Substitutions in a minibinder against an Aeromonas nucleotidyltransferase domain

The surface this binder covers is mostly helical, with a stretch of strand and a few loops, and it mixes hydrophobic side chains with polar and charged ones. It belongs to the target, a nucleotidyltransferase domain-containing protein from Aeromonas. The 92-residue minibinder meets it with strands and their connecting loops. All structures and changes in binding described here are computed, not measured.

Target sequence: MYSILIGSYARGDYNNNSDCDVVLINSSEASVDKDLLPIKKKELVNFISYDSTQFNSLYESGSLFIYHILYEGIVIDGRQDSFNALKKNFHVQKRFNNELRKIYTTTQLLAEVDIFGGKHLTPLVNAFTELKNACIFYLAHHSIYEFNKEKCFDRALTMLGHSTSIKKIKLFYDYSIRNIDLNLPFNPNDIKESSALLLETNRILRDIYHACS

Starting binder sequence: MTFSLRKGEKRLFIIRVGDTPRRLTVQQYEDGRVTVKVRDMSDMVIFYINLPPREEVPEVVPLLGDEGEPALLSVRSEREDEDTVRITVVLR

Backbone model:
């Protein structure tokens, strides 16, 4: 049984709009006192629950998300010595071909902007989400474990020789999902600008998938 | 499926895209925004849908299963009062 703080609040690189993610292993969110968490906006607390079967399956497969829990997580509730033993015995997967293939396939669909009925904020937000996930997997393929969104982008794109200009796509995620008041680089309903950025994202994802295959 | 959410409430359930299970979380925030998160079974968020507090037009998005099986997810929101939104989720 564990309650584990993860993500930017565990790393200490959060901002006022960051989610506060708490992993529950054979535990309930009722066992967590949100007032003791380091976040002010309690609605940004997210619980991620596993039973033993689900956790053991991911643990034995070497899931990168389990790596994130074990190596960046802060135990809120549960035995630290048993948690340290889980960390010691964990073997992270080294190949992410399947994960990257699924990401690339999804982003090809996102670039078909006609599906979204002229509302392109959704595919732009999700292109960022997929690209960020792919950057994390790309770095992990090279035994680099970076879960900060900006750092993983910067490092992965530099290693691939791509411009960091694609990082502007994060503005759509920040605006929509994090509800940050900011100026978007273009109107998301502009099909020309949206299509161009989505196609660039797809090209970068193809390069990542190729480099790790 | 139809249900109501007050501000600060969320609901989690599982849908299937072909044979692939996906976790959905639908949450209304304190400012009235509604977000749908689609996760795989390792809880990686693979898709977001964000609904404006007062927009009643359905948000239709394509989803893929692990073998590329397509489905269309429709999420509609309808404000019942200042604090409450009614959500309709359809997968086809």
């Amino acid at each position: 049984m564990y309650s584990i703080l993860i993500g930017s609040y565990a790393r200490g690189d959060y901002n006022n709009n960051s989610d506060c993610d708490v992993v529950l292993i054979n535990s309930s969110e009722a066992s967590v006192d949100k007032d003791l968490l380091p976040i002010k906006k309690k609605e940004l607390v997210n619980f991620i629950s596993y039973d033993s079967t689900q956790f053991n399956s991911l643990y034995e497969s070497g899931s990168l998300f389990i790596y994130h829990i074990l190596y960046e997580g802060i135990v809120i509730d549960g035995r630290q010595d048993s948690f340290n033993a889980l960390k010691k015995n964990f073997h992270v997967q080294k190949r992410f071909n399947n994960e990257l293939r699924k990401i690339y396939t999804t982003t090809q669909l996102l670039a078909e902007v006609d599906i979204f009925g002229g509302k392109h904020l959704t595919p732009l937000v999700n292109a960022f989400t997929e690209l960020k996930n792919a950057c994390i997997f790309y770095l992990a393929h090279h035994s680099i474990y970076e879960f900060n969104k900006e750092k993983c982008f910067d490092r992965a794109l530099t290693m691939l020789g791509h411009s960091t200009s694609i990082k502007k796509i994060k503005l759509f995620y920040d605006y929509s999902i994090r509800n940050i008041d900011l100026n978007l680089p273009f109107n998301p309903n502009d099909i020309k600008e949206s299509s161009a950025l989505l196609l660039e994202t797809n090209r970068i994802l193809r390069d990542i998938y190729h480099a790790c295959s | 499926m139809t249900f109501s959410l007050r501000k600060g409430e969320k609901r989690l359930f599982i849908i299937r895209v072909g044979d692939t299970p996906r976790r959905l979380t639908v949450q209304q925030y304190e400012d009235g925004r509604v977000t749908v998160k689609v996760r795989d079974m390792s809880d990686m968020v693979i898709f977001y849908i964000n609904l404006p507090p007062r927009e009643e037009v359905p948000e239709v998005v394509p989803l893929l299963g692990d073998e590329g099986e397509p489905a269309l997810l429709s999420v509609r929101s309808e404000r019942e009062d200042e604090d409450t939104v009614r959500i309709t989720v359809v997968l086809r």

Problem: Would P58E leave the binder binding any differently from the starting design?

Solution: Yes, it is predicted to bind more strongly. The proline, in binder strand 6, has no lasting contact with the target, while the glutamate just reaches target K119. Binder N50 also loses a hydrogen bond to target S176. A negative charge near the lysine may help, though so light a contact hardly explains the gain. P58E is carried forward.

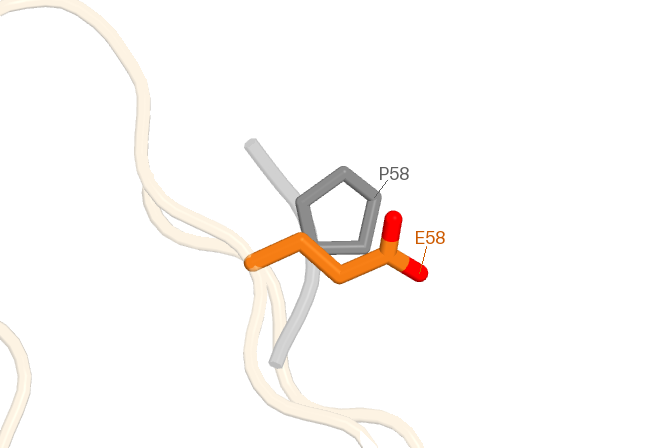
P58E, with no target residue near enough to draw; close-ups show the old side chain in gray, the new one in orange and target residues in blue. Throughout, dashed lines are the polar contacts of just the one model drawn; the description keeps to bonds found in a majority of the models.

Problem: Suppose F47A is added to that design. What happens to binding?

Solution: Predicted binding increases. The phenylalanine in strand 5 rests against target L110 and N126, whereas alanine only grazes N126. Binder V60 replaces V61 against target F116, and binder E59 gains a salt bridge to target K119. Meanwhile, binder L64 leaves target L109, and binder R22 nears the like charge of target K102. Removing the ring may let strand 6 settle more favorably. P58E/F47A becomes the best design so far.

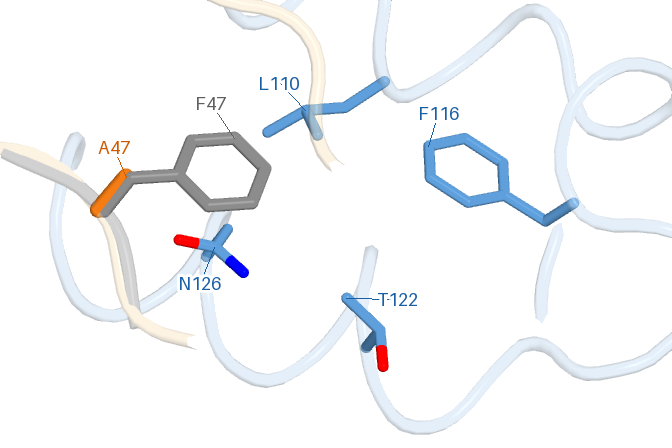
F47A, with target L110, F116, T122 and N126.

Problem: Is the E30G mutant predicted to bind more strongly than the best design so far?

Solution: No, it appears to bind more weakly. Binder E30, in a loop, lies against target E43 despite their like charges and hydrogen-bonds to it through the backbone. Glycine keeps neither contact, and binder Q27 and Y29 also let go of E43. Its flexibility may unsettle the loop, outweighing new packing elsewhere. The substitution is dropped.

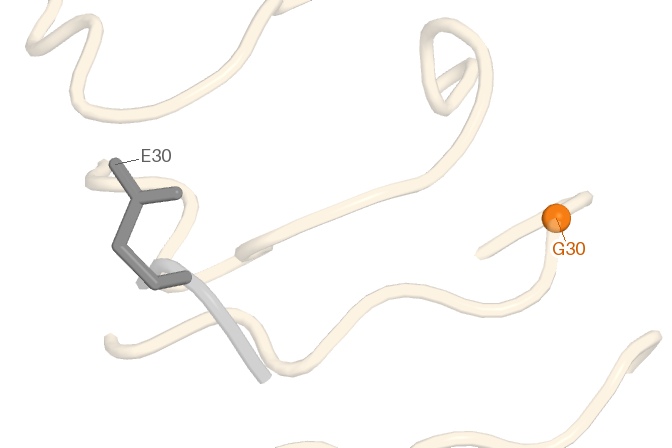
E30G, with the old binder laid onto the new pose and no target residue near enough to draw.

Problem: Does A47V enhance binding?

Solution: No, it reduces predicted binding. Valine, like alanine, only brushes target N126. Binder N50 gains packing against target S176, but binder V60 loses target F116. That contact is also missing with phenylalanine at 47, which suggests that a small side chain lets the neighboring strand fit. Alanine stays.

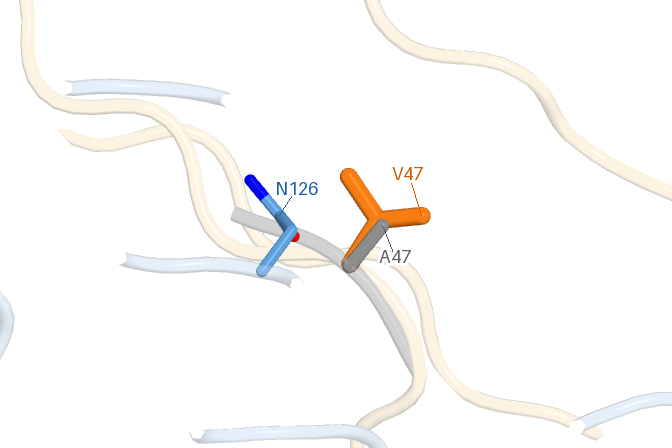
A47V, with target N126.

Problem: If we swap in M44F, does the binder hold on any differently?

Solution: Not really; the modelled hold is about the same. The loop methionine lies against target N133 and F137. Phenylalanine keeps F137 and trades N133 for target L64 and F65, so this largely hydrophobic patch seems to accept either side chain. Methionine is retained.

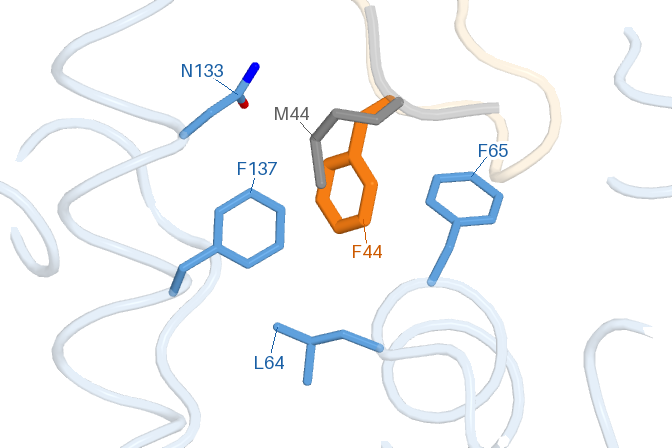
M44F, with target L64, F65, N133 and F137.

Problem: Would E30A bind any differently from the best design so far?

Solution: No, essentially no differently in the prediction. Alanine gives up both the packing and the charge repulsion with target E43, but keeps the backbone hydrogen bond. Set beside glycine, this suggests that the loop's backbone matters more than the glutamate side chain. E30A is not kept.

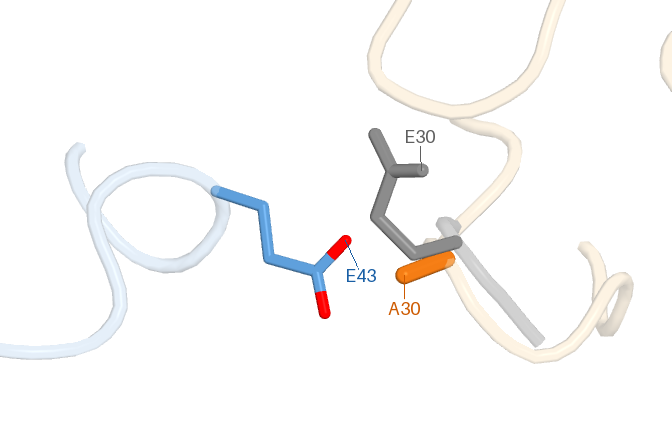
E30A, with target E43.

Problem: What happens to binding when R23T is introduced?

Solution: Computed binding stays put. The arginine in strand 3 only skims target Q54, and the shorter threonine makes no persistent contact, so there is probably little to lose. Arginine stays.

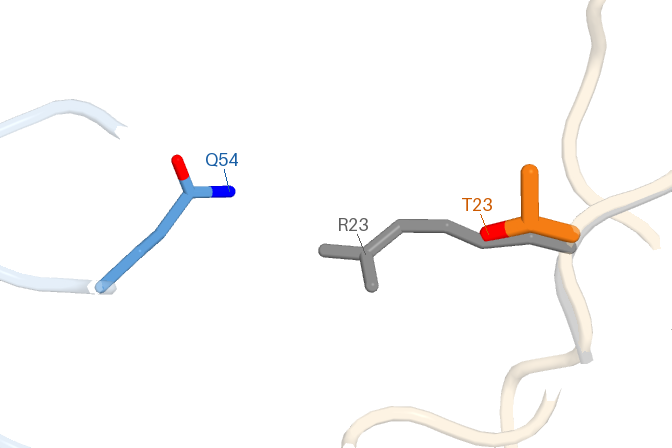
R23T, with target Q54.

Problem: Is the R33T mutant predicted to bind more strongly?

Solution: No, it appears comparable. The arginine in strand 4 leans on target N179, and threonine loses that contact. Binder N50 and L64 gain packing against target I177 and L109 respectively, which may compensate. R33T is set aside.

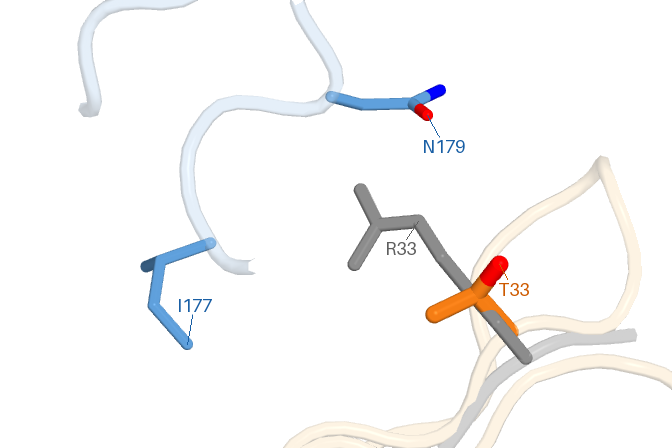
R33T, with target I177 and N179.

Problem: Does Q27K enhance binding?

Solution: No, predicted binding is essentially unaltered. At this strand 3 position, glutamine and lysine both donate a hydrogen bond to the backbone of target E43. Binder K10 gains a salt bridge to target E29, and binder L64 exchanges target K102 for L109, without evident benefit. Glutamine remains.

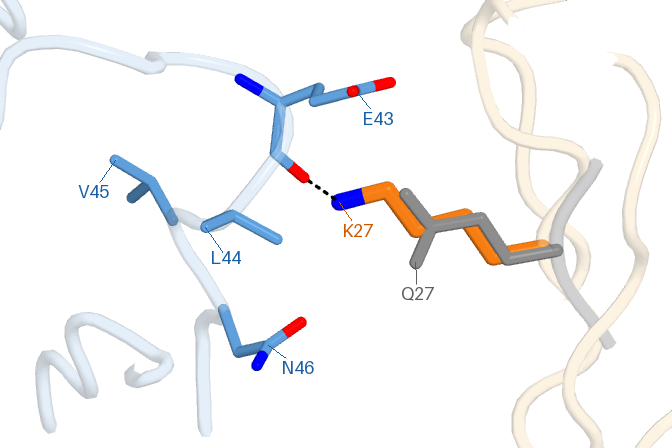
Q27K, with target E43, L44, V45 and N46.

Problem: If we swap in D66E, does the binder's hold change?

Solution: Not really; it is expected to hold as before. Both acidic side chains form a salt bridge from this loop to target K102, whose flexible side chain presumably accommodates the difference in length. Aspartate is retained.

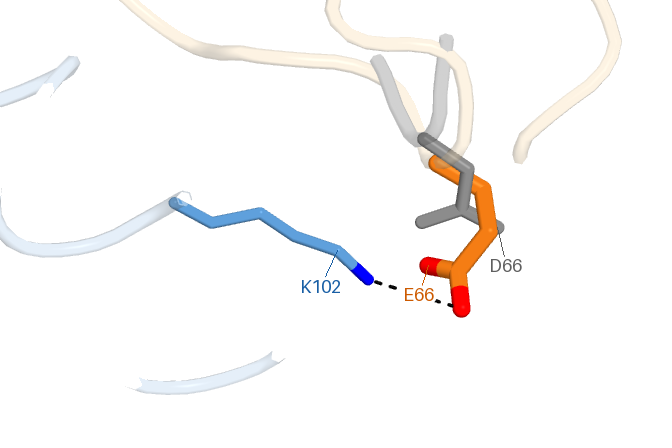
D66E, with target K102.

Problem: Would D31H make the binder bind any differently?

Solution: No, the prediction is much the same. The loop aspartate hydrogen-bonds to target N179, while histidine finds no stable partner. Binder N50 regains a hydrogen bond to target S176, so either the changes balance or the N179 bond contributes little. D31H is not kept.

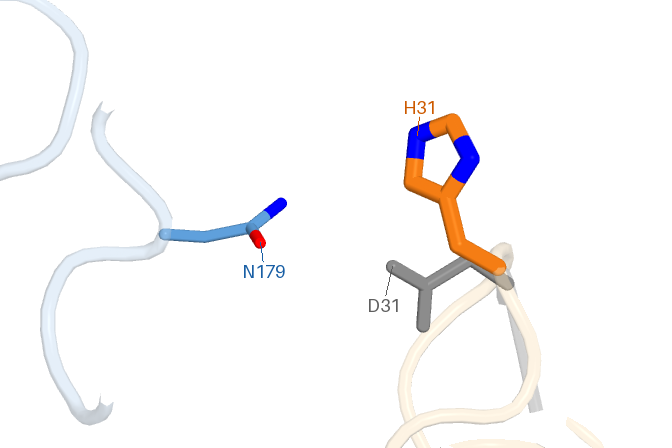
D31H, with target N179.

Problem: Suppose E30L is introduced. What happens to binding?

Solution: Predicted binding stays level. Leucine keeps the backbone hydrogen bond and the packing with target E43 while removing the like charge, and binder K10 gains a hydrogen bond to target N46. The repulsion therefore seems to cost little. Glutamate stays.

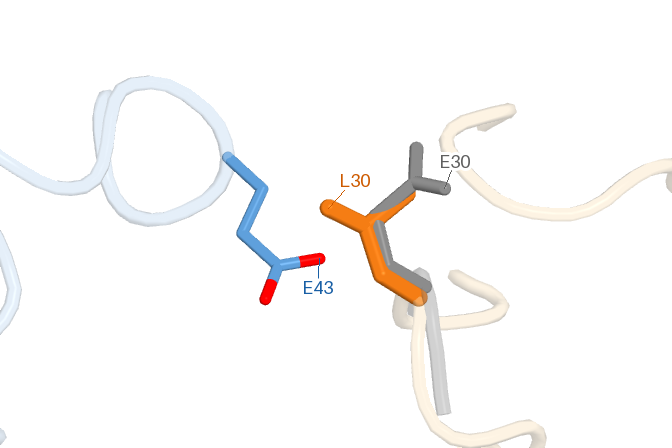
E30L, with target E43.

Problem: Is the I46R mutant predicted to bind more strongly?

Solution: No, it looks comparable. The isoleucine in strand 5 lightly touches target N126, T129, E130 and N133, whereas arginine forms a salt bridge with E130. Some packing is gained elsewhere, but binder D43 loses its hydrogen bond and packing with target Y50. Gains and losses may cancel, and isoleucine is retained.

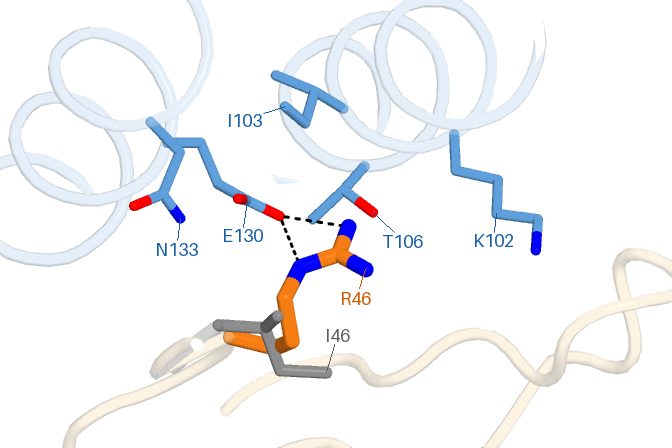
I46R, with target K102, I103, T106, E130 and N133.

Problem: Does R23F enhance binding?

Solution: No, modelled binding is about the same. Arginine's faint contact with target Q54 disappears, and the aromatic ring finds nothing on the target to settle against. As with threonine, the position seems peripheral. R23F is set aside.

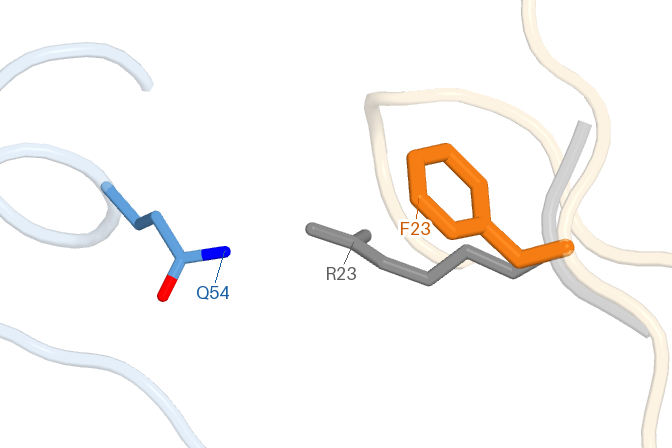
R23F, with target Q54.

Problem: If we swap in D66K, does the binder hold on any differently?

Solution: Not really, according to the prediction. The salt bridge to target K102 is lost, and the new lysine only grazes that residue. Since even charge reversal is tolerated, the bridge probably adds little, as is common when water competes for both charges. Aspartate stays.

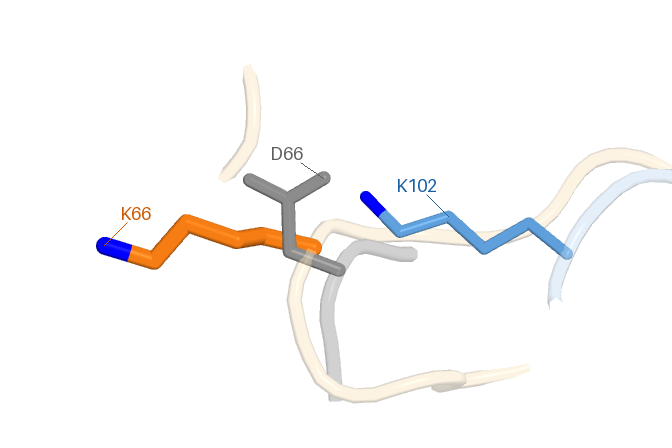
D66K, with target K102.

Problem: Would E30F bind any differently from the best design so far?

Solution: No, computed binding is essentially the same. Like glutamate, phenylalanine rests against target E43 and keeps the backbone hydrogen bond, while binder L64 picks up target L109. This again points to the backbone as what counts at position 30. E30F is not kept.

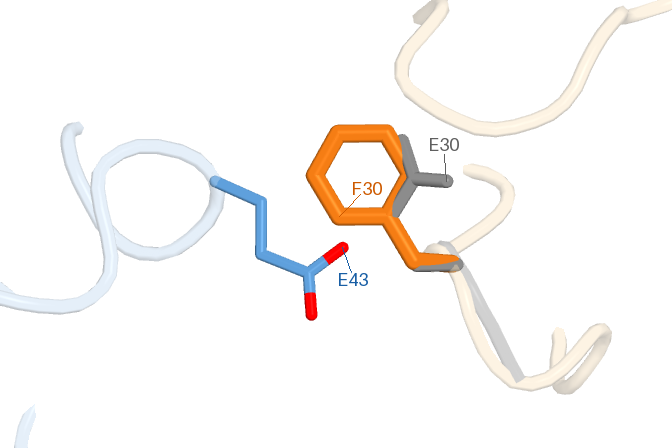
E30F, with target E43.

The best design overall is P58E/F47A, which is predicted to bind far better than the starting design.

Final binder sequence: MTFSLRKGEKRLFIIRVGDTPRRLTVQQYEDGRVTVKVRDMSDMVIAYINLPPREEVEEVVPLLGDEGEPALLSVRSEREDEDTVRITVVLR

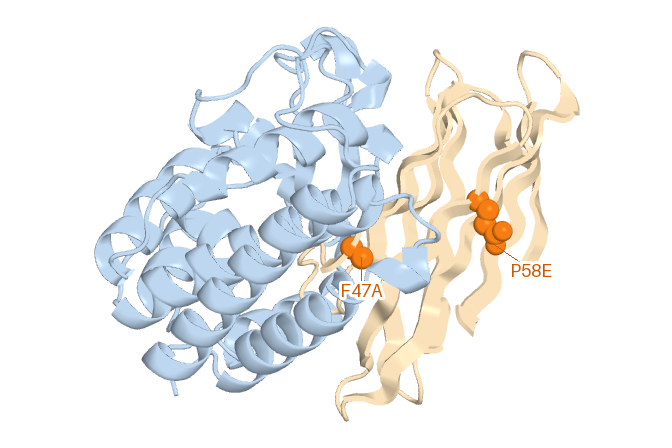
The whole final complex, with the target in pale blue, the binder in pale orange and the side chains changed by P58E/F47A as orange spheres.

Against this target, the predictions favor alanine at binder position 47 and glutamate over proline at 58. In that design, binder E58 and E59 engage target K119, while hydrophobic V60, P62 and L64 cover the helical surface that includes target T105, L109, L110 and F116. Binder Y48 lies against target T129, Y173 and I177, and binder D43 against target Y50. Of these supporting residues only position 58 is varied, so the others' importance is inferred from the model.

Binder position 44 accepts either methionine or phenylalanine against target F137. Position 27 works with either hydrogen-bond donor tried, and position 30 takes small, large or acidic side chains that preserve its backbone bond to target E43. The substitutions tried at 23, 31, 33, 46 and 66 make little predicted difference, even when they add or remove a salt bridge. What the predictions disfavor is glycine at 30, proline at 58, and the bulk of valine or phenylalanine at 47.